# Editing an antibody against an HTH HARE-type domain

The starting design is an antibody Fv modelled against the helices and loops of an HTH HARE-type domain-containing protein from Rubrobacteraceae.

Starting design: VH: EVQLVQSGAEVKKPGASVKVSCKASGYTIIYFQMHWVRQAPGQGLEWIGGIFLFSGLTIYRRKFQGRVTMTADTSTSTVYMELSSLRSEDTAVYYCARSFGDSLAYWGQGTLVTVSS VL: DVQVTQSPSSLSASVGDRVTITCRSSQSLLEEKDFSLLSWYLHKPGKAPQLLIYEGSFRFSGVPDRFSGSGSGTDFTLTISSLQPEDFATYYCMQSADDPLTFGQGTKVEIK

Target: MDFKTAARLVLEEVGHPLHYGDITEIALESGYLKSAGRTPHNTMRARLSVDVRDNEESPFRQTAPGVYGLKEGGP

This is the structural model for those sequences.
Amino acid sequence: MDFKTAARLVLEEVGHPLHYGDITEIALESGYLKSAGRTPHNTMRARLSVDVRDNEESPFRQTAPGVYGLKEGGP
Amino acid sequence: EVQLVQSGAEVKKPGASVKVSCKASGYTIIYFQMHWVRQAPGQGLEWIGGIFLFSGLTIYRRKFQGRVTMTADTSTSTVYMELSSLRSEDTAVYYCARSFGDSLAYWGQGTLVTVSS
Amino acid sequence: DVQVTQSPSSLSASVGDRVTITCRSSQSLLEEKDFSLLSWYLHKPGKAPQLLIYEGSFRFSGVPDRFSGSGSGTDFTLTISSLQPEDFATYYCMQSADDPLTFGQGTKVEIK
Repeated sequence: MDFKTAARLVLEEVGHPLHYGDITEIALESGYLKSAGRTPHNTMRARLSVDVRDNEESPFRQTAPGVYGLKEGGP
Repeated sequence: EVQLVQSGAEVKKPGASVKVSCKASGYTIIYFQMHWVRQAPGQGLEWIGGIFLFSGLTIYRRKFQGRVTMTADTSTSTVYMELSSLRSEDTAVYYCARSFGDSLAYWGQGTLVTVSS
Repeated sequence: DVQVTQSPSSLSASVGDRVTITCRSSQSLLEEKDFSLLSWYLHKPGKAPQLLIYEGSFRFSGVPDRFSGSGSGTDFTLTISSLQPEDFATYYCMQSADDPLTFGQGTKVEIK
């Protein structure tokens, strides 16, 4: 699955904000991400930061530098 | 709140082994890495290794490879570090520390291990 | 292994002083073009280390704003803008860009 879908599933499962590096490790260990190519942690960071910045409909919020959670009222 | 509580001080002879425990509370341990760091008297901090509990994957600093084993018991939320073939230079305070991304944000109180004849 | 070297090894200062500590890495710690895998810790005898700064410049939760981190790539600085009595401690940088994780040798900040 893609990085943003994997991140949403991880954040729903854990139930609180996480550093993007932790999101990535959990997604890999859970099998949500497989062969992610070059640098999965940097890719996760980029996808979440761009989505929060550019997508008004984003399910994500940034709670601290590099730390992401789900918007209140989300799943 | 995240808390890490370590086992008490130990006195060992050269050649023995020591097993230090780190009991975690306030979070689900399988989602994070646990690292071990030590400080010998008059020295700086030295990373020993880490364990990712979900996979059981371990990474040990090369100088400890073959002497250190890190394990976990998820039913008791406890992580262990065992160091064998102890030498006097292994005298140190040993800390467990939980990951926060690539940093070490939550630390145990430390366990003094003294190796003397 | 990546080496990180701190300067100075020790310093004496008074409450209210501005203190700067530097950390230099033997190789670049920069990830992508905007953050570095370097963190700063405070350590007092008999206590656990405390994370102050992550990714070169971000304060960890609960860290007072008198602590700031700057620099990127190979050269990093921890600044304490107005030293407080509780800040007399040993400070460590740590790189996490490559295995093994390595700490600087420490900088002891002592009361003058």

Heavy- and light-chain residues carry the prefixes H: and L:, target residues have none, and numbering is sequential along each chain. All structures and binding effects here are computed, not measured.

The heavy chain lays aromatic rings across Val14, Leu18 and the helix from Asp22 to Ser30, while its CDR-H3 loop meets His19, Asp22 and Val67. The light chain reaches His19, Tyr20, Asn42, Arg45 and Pro65. Each step edits the parent sequence, the best design so far.

## H:G101R + L:E32T

H:Gly101 makes a backbone hydrogen bond to Asp22, and L:Glu32 rests on Asn42. What happens with arginine and threonine in their places?

The modelled interaction gets much weaker, and no reliable pose emerges. Arginine may crowd the close approach that glycine allows, though either edit could be responsible.

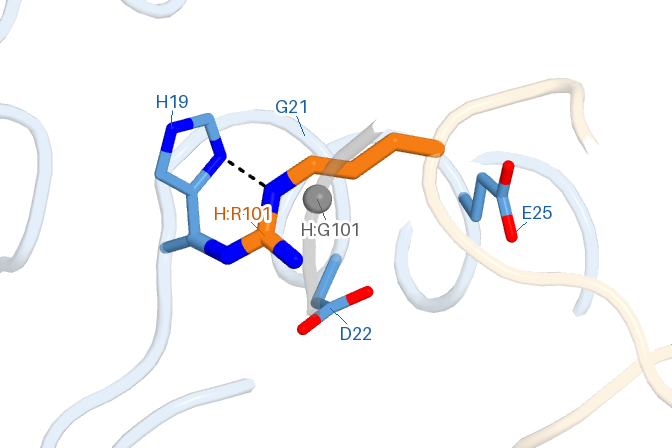
H:G101R near His19, Gly21, Asp22 and Glu25, with old side chains gray, new ones orange and target residues blue. Each close-up shows one of several predicted models, with close polar atoms joined by dashes; a bond that most other predictions lack is treated as absent in the text.

## H:L57K + L:E32S

H:Leu57 in CDR-H2 has no consistent partner. How does lysine fare there, with serine replacing L:Glu32 beside Asn42?

The pair comes out ahead in the prediction and becomes the parent sequence. H:Lys57 forms a salt bridge with Glu29, which loses its backbone hydrogen bond with H:Ser55, while L:Ser32 only grazes Asn42 and Arg45. The new charge pair plausibly explains the gain.

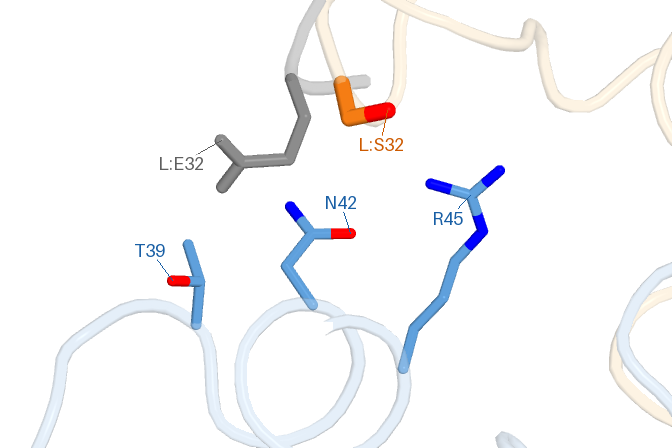
L:E32S beside Thr39, Asn42 and Arg45.

## H:Y31I + H:G101Y

H:Tyr31 in CDR-H1 covers hydrophobic Val14 and Ile26, and H:Gly101 bonds to Asp22. What do isoleucine and tyrosine do here?

This step falls behind in the prediction. Isoleucine keeps both partners, and tyrosine keeps the bond while adding His19, Gly21 and His41. However, the pose shifts, suggesting that the ring fits only at a cost.

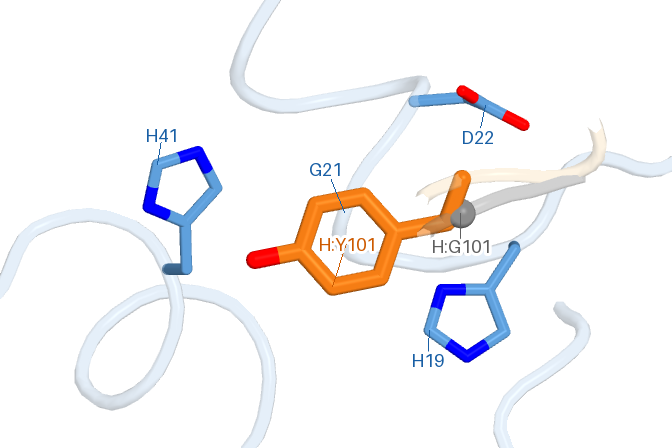
H:G101Y with His19, Gly21, Asp22 and His41.

## L:E31N + L:Y54H

L:Glu31 contacts Asn42, while framework residue L:Tyr54 lies against Pro65 and hydrogen-bonds to its backbone. Can asparagine and histidine fill these roles?

The modelled interaction becomes far weaker. Asparagine still bonds to Asn42, but histidine merely brushes His19 and Pro65, probably lacking tyrosine's reach.

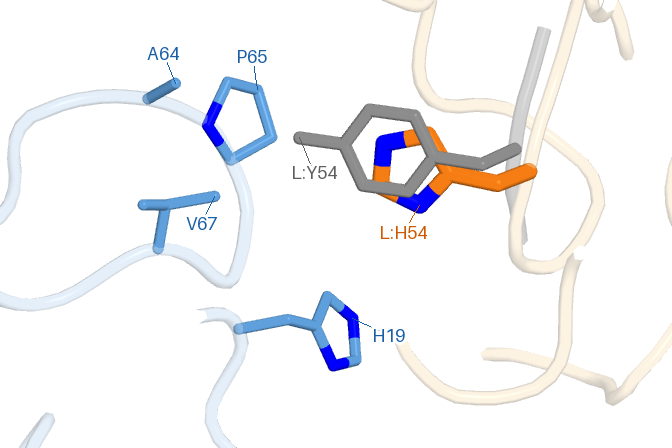
L:Y54H with His19, Ala64, Pro65 and Val67.

## H:F100Y + L:F35L

H:Phe100 sits against His19 and Val67, and L:Phe35 against Tyr20 and Arg45. What if the first gains a hydroxyl and the second becomes leucine?

The variant comes out behind in the prediction. Neither new residue holds a consistent contact, and the pose moves, so one or both phenylalanines may help seat the antibody.

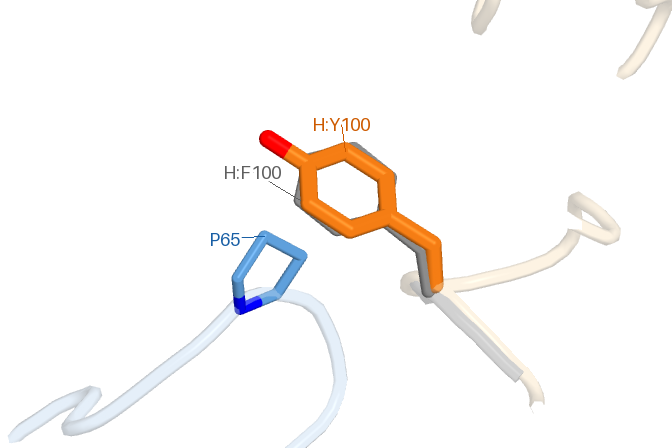
H:F100Y with Pro65, the old binder laid onto the new pose.

## H:Y31F + H:F100L

H:Tyr31 touches Val14 and Ile26, and H:Phe100 touches His19 and Val67. How do phenylalanine and leucine, respectively, compare?

The modelled interaction weakens. H:Phe31 keeps its partners and adds Glu13, but H:Leu100 misses Val67, and neighbouring contacts rearrange. A flat ring may span His19 and Val67 better than a branched chain.

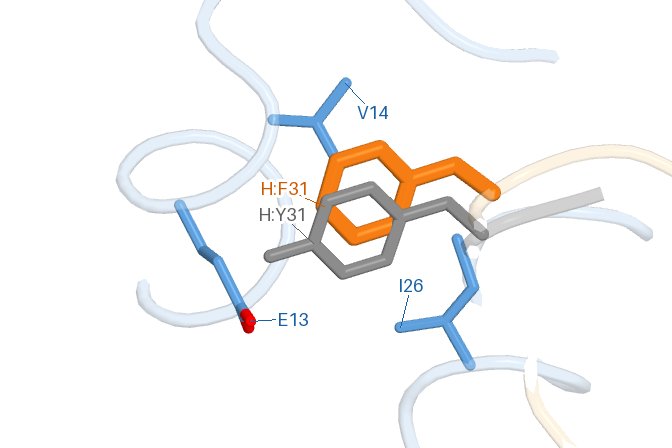
H:Y31F with Glu13, Val14 and Ile26.

## H:F100Y + H:G101M

H:Phe100 and H:Gly101 together engage His19, Val67 and Asp22. What follows when they become tyrosine and methionine?

The prediction puts this pair far behind. With no trustworthy pose, contacts cannot explain why, although added bulk in CDR-H3 is a candidate.

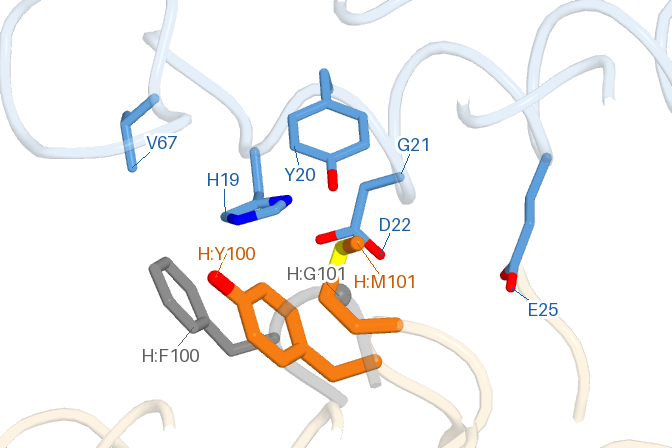
H:F100Y + H:G101M with His19, Tyr20, Gly21, Asp22, Glu25 and Val67.

## H:Y31R

H:Tyr31 lies on Val14 and Ile26, near acidic Glu13. Does arginine suit this spot?

The modelled interaction gets weaker. Arginine forms a salt bridge with Glu13, bonds to Ser30 and keeps Ile26, but leaves Val14. The polar links apparently do not repay the lost hydrophobic cover.

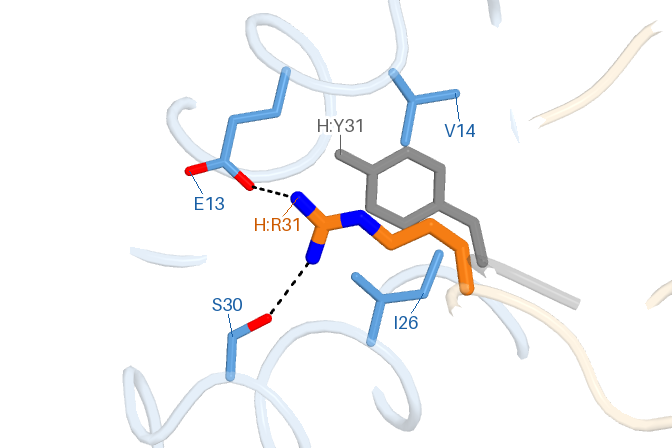
H:Y31R with Glu13, Val14, Ile26 and Ser30.

## H:S99H + L:D34Y

H:Ser99 scarcely reaches Asp22, while L:Asp34 forms a salt bridge with Arg45. What comes of substituting histidine and tyrosine?

This step trails the parent sequence in the prediction. Histidine bonds to Asp22, but H:Phe32 loses its contact there, and tyrosine only skims Arg45. The lost salt bridge may outweigh the new bond.

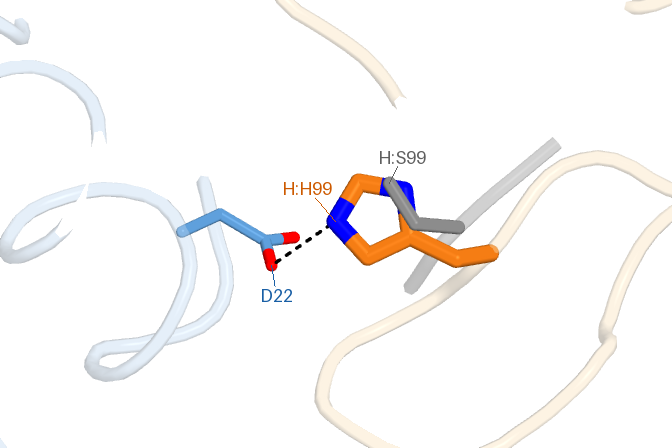
H:S99H beside Asp22.

## H:F54L + L:E31L

H:Phe54 rests on Glu29 and Ser30, and L:Glu31 meets Asn42 through packing and a backbone hydrogen bond. What does leucine do at both positions?

The modelled interaction gets much stronger, and both edits join the parent sequence. H:Leu54 settles against Ile26 and Glu29, and L:Leu31 against Tyr20 and Asn42. H:Phe32, H:Phe52 and H:Ser55 also gain packing. Better hydrophobic fit around Ile26 and Tyr20 is a likely reason, though the credit cannot be divided.

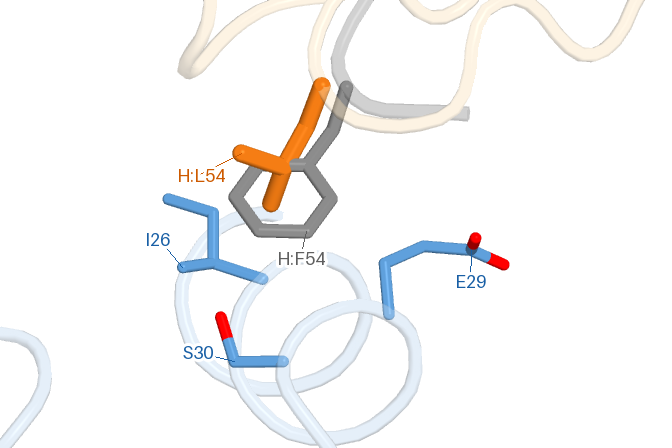
H:F54L with Ile26, Glu29 and Ser30.

## H:Y31L + H:F52H

H:Tyr31 covers Val14 and Ile26, and H:Phe52 now spans Glu25, Ile26 and Glu29. How do leucine and histidine perform instead?

They come out far behind in the prediction, leaving no dependable pose to inspect. Changing two of Ile26's partners may disrupt packing along that helix.

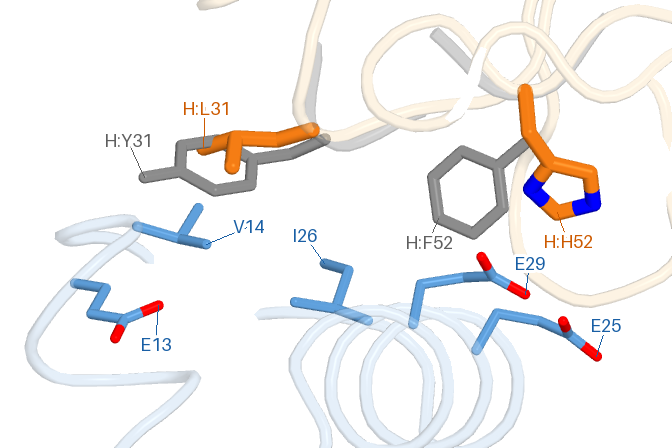
H:Y31L + H:F52H laid onto the earlier design's pose, with Glu13, Val14, Glu25, Ile26 and Glu29.

## H:Y31F + L:S32R

L:Ser32 now hydrogen-bonds to Arg45. What if it becomes arginine while H:Tyr31, on Val14 and Ile26, becomes phenylalanine?

A weaker modelled interaction results. Phenylalanine again adds Glu13, while L:Arg32 lies against Asn42 without the Arg45 bond. L:Asp34 pairs with Arg45, and L:Phe35 replaces L:Leu31 on Tyr20. Either this CDR-L1 rearrangement or the missing hydroxyl could be the cost.

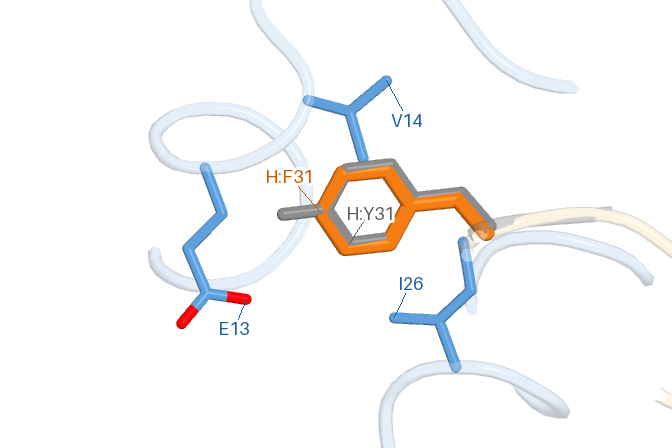
H:Y31F beside Glu13, Val14 and Ile26.

## L:E55V

L:Glu55 in CDR-L2 hydrogen-bonds to His19 and Tyr20 and leans against the latter. Would hydrophobic valine suit these two rings?

The modelled interaction gets much weaker. Valine hardly reaches either residue, and its side chain cannot hydrogen-bond. This lone edit suggests that glutamate's length and polar tip anchor the light chain.

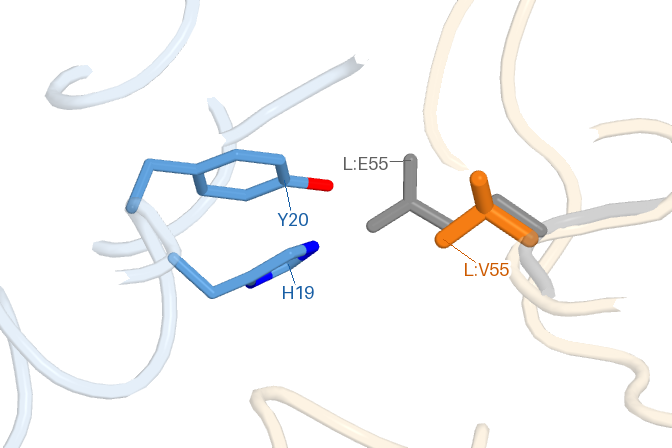
L:E55V with His19 and Tyr20.

## H:S55D + H:F100Y

H:Ser55 touches Glu29, and H:Phe100 touches His19 and Val67. Where do aspartate and tyrosine leave the design?

It lands far behind in the prediction, despite new links to Arg38 elsewhere. Aspartate puts a negative charge beside Glu29, probably repelling it, while tyrosine only grazes His19, Asp22 and Val67.

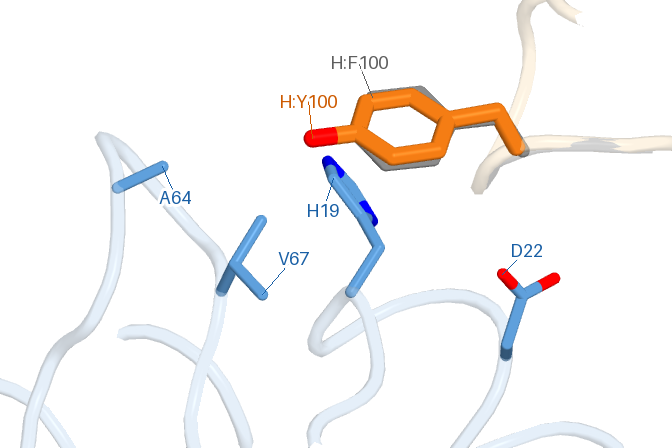
H:F100Y with His19, Asp22, Ala64 and Val67.

## H:F100Y + L:S32N

Suppose tyrosine replaces H:Phe100 on His19 and Val67, and asparagine replaces L:Ser32 on Arg45. Which way does the prediction move?

The modelled interaction weakens. Asparagine bonds to Asn42 instead, and tyrosine again makes only marginal contact. Every variant carrying H:F100Y has fallen behind, suggesting that the hydroxyl fits poorly, though it is never tested alone.

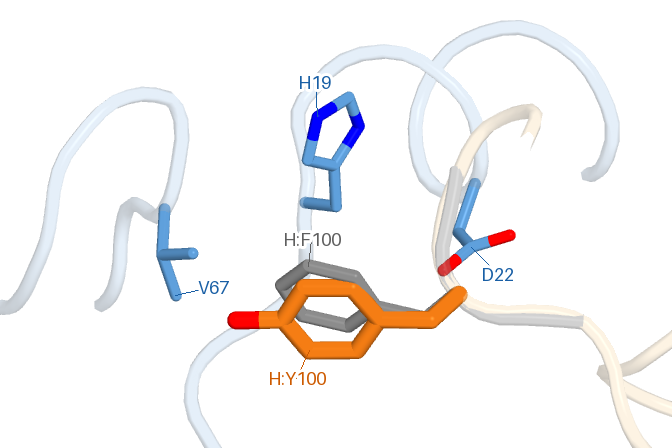
H:F100Y with His19, Asp22 and Val67.

## H:D102F

H:Asp102 in CDR-H3 has no stable target contact. What does phenylalanine change?

The edit comes out ahead in the prediction and is kept. The ring nestles against His19, Tyr20, Gly21 and His41. This is much the same surface that H:Tyr101 reached, and approaching from the next position probably adds packing while sparing the glycine.

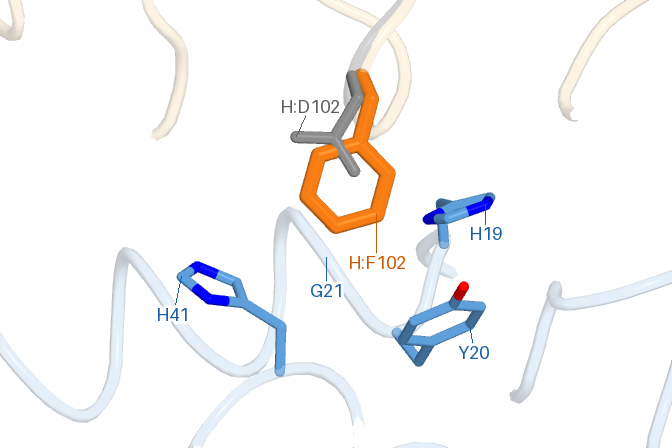
H:D102F with His19, Tyr20, Gly21 and His41.

## The resulting design and what the target favors

The best design overall carries H:F54L + H:L57K + H:D102F + L:E31L + L:E32S, and its modelled interaction is much stronger than the starting design's.

Final design: VH: EVQLVQSGAEVKKPGASVKVSCKASGYTIIYFQMHWVRQAPGQGLEWIGGIFLLSGKTIYRRKFQGRVTMTADTSTSTVYMELSSLRSEDTAVYYCARSFGFSLAYWGQGTLVTVSS VL: DVQVTQSPSSLSASVGDRVTITCRSSQSLLLSKDFSLLSWYLHKPGKAPQLLIYEGSFRFSGVPDRFSGSGSGTDFTLTISSLQPEDFATYYCMQSADDPLTFGQGTKVEIK

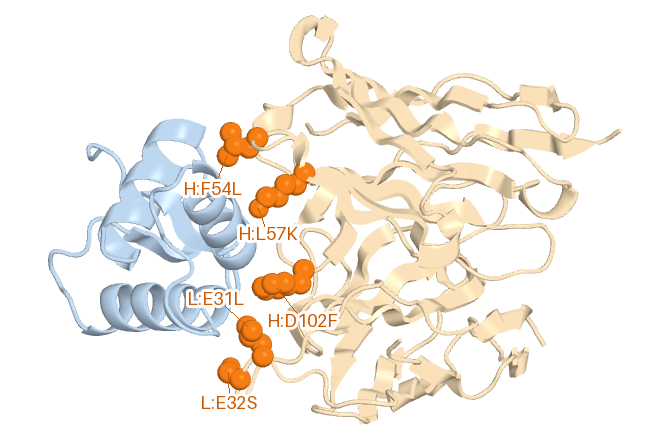
The final complex, with the target pale blue, the binder pale orange and side chains that differ from the start as orange spheres.

Around His19, Tyr20 and Asp22, the predictions favor H:Phe100 and H:Phe102 flanking a small H:Gly101, with L:Glu55 supplying hydrogen bonds and L:Leu31 hydrophobic packing. Nearby, they favor L:Tyr54 reaching Pro65, L:Phe35 against Arg45 and a small L:Ser32. Over Val14 and Ile26 they prefer the aromatic H:Tyr31 and H:Phe52 alongside H:Leu54, with positive H:Lys57 facing Glu29.

They disfavor negative charge beside Glu29, a short nonpolar replacement for L:Glu55, bulk in place of H:Gly101, a hydroxyl on H:Phe100 and trading away H:Tyr31. The evidence is clearest for H:Tyr31, L:Glu55 and H:Phe102, where single edits isolate the effect; the other preferences are inferred from paired edits.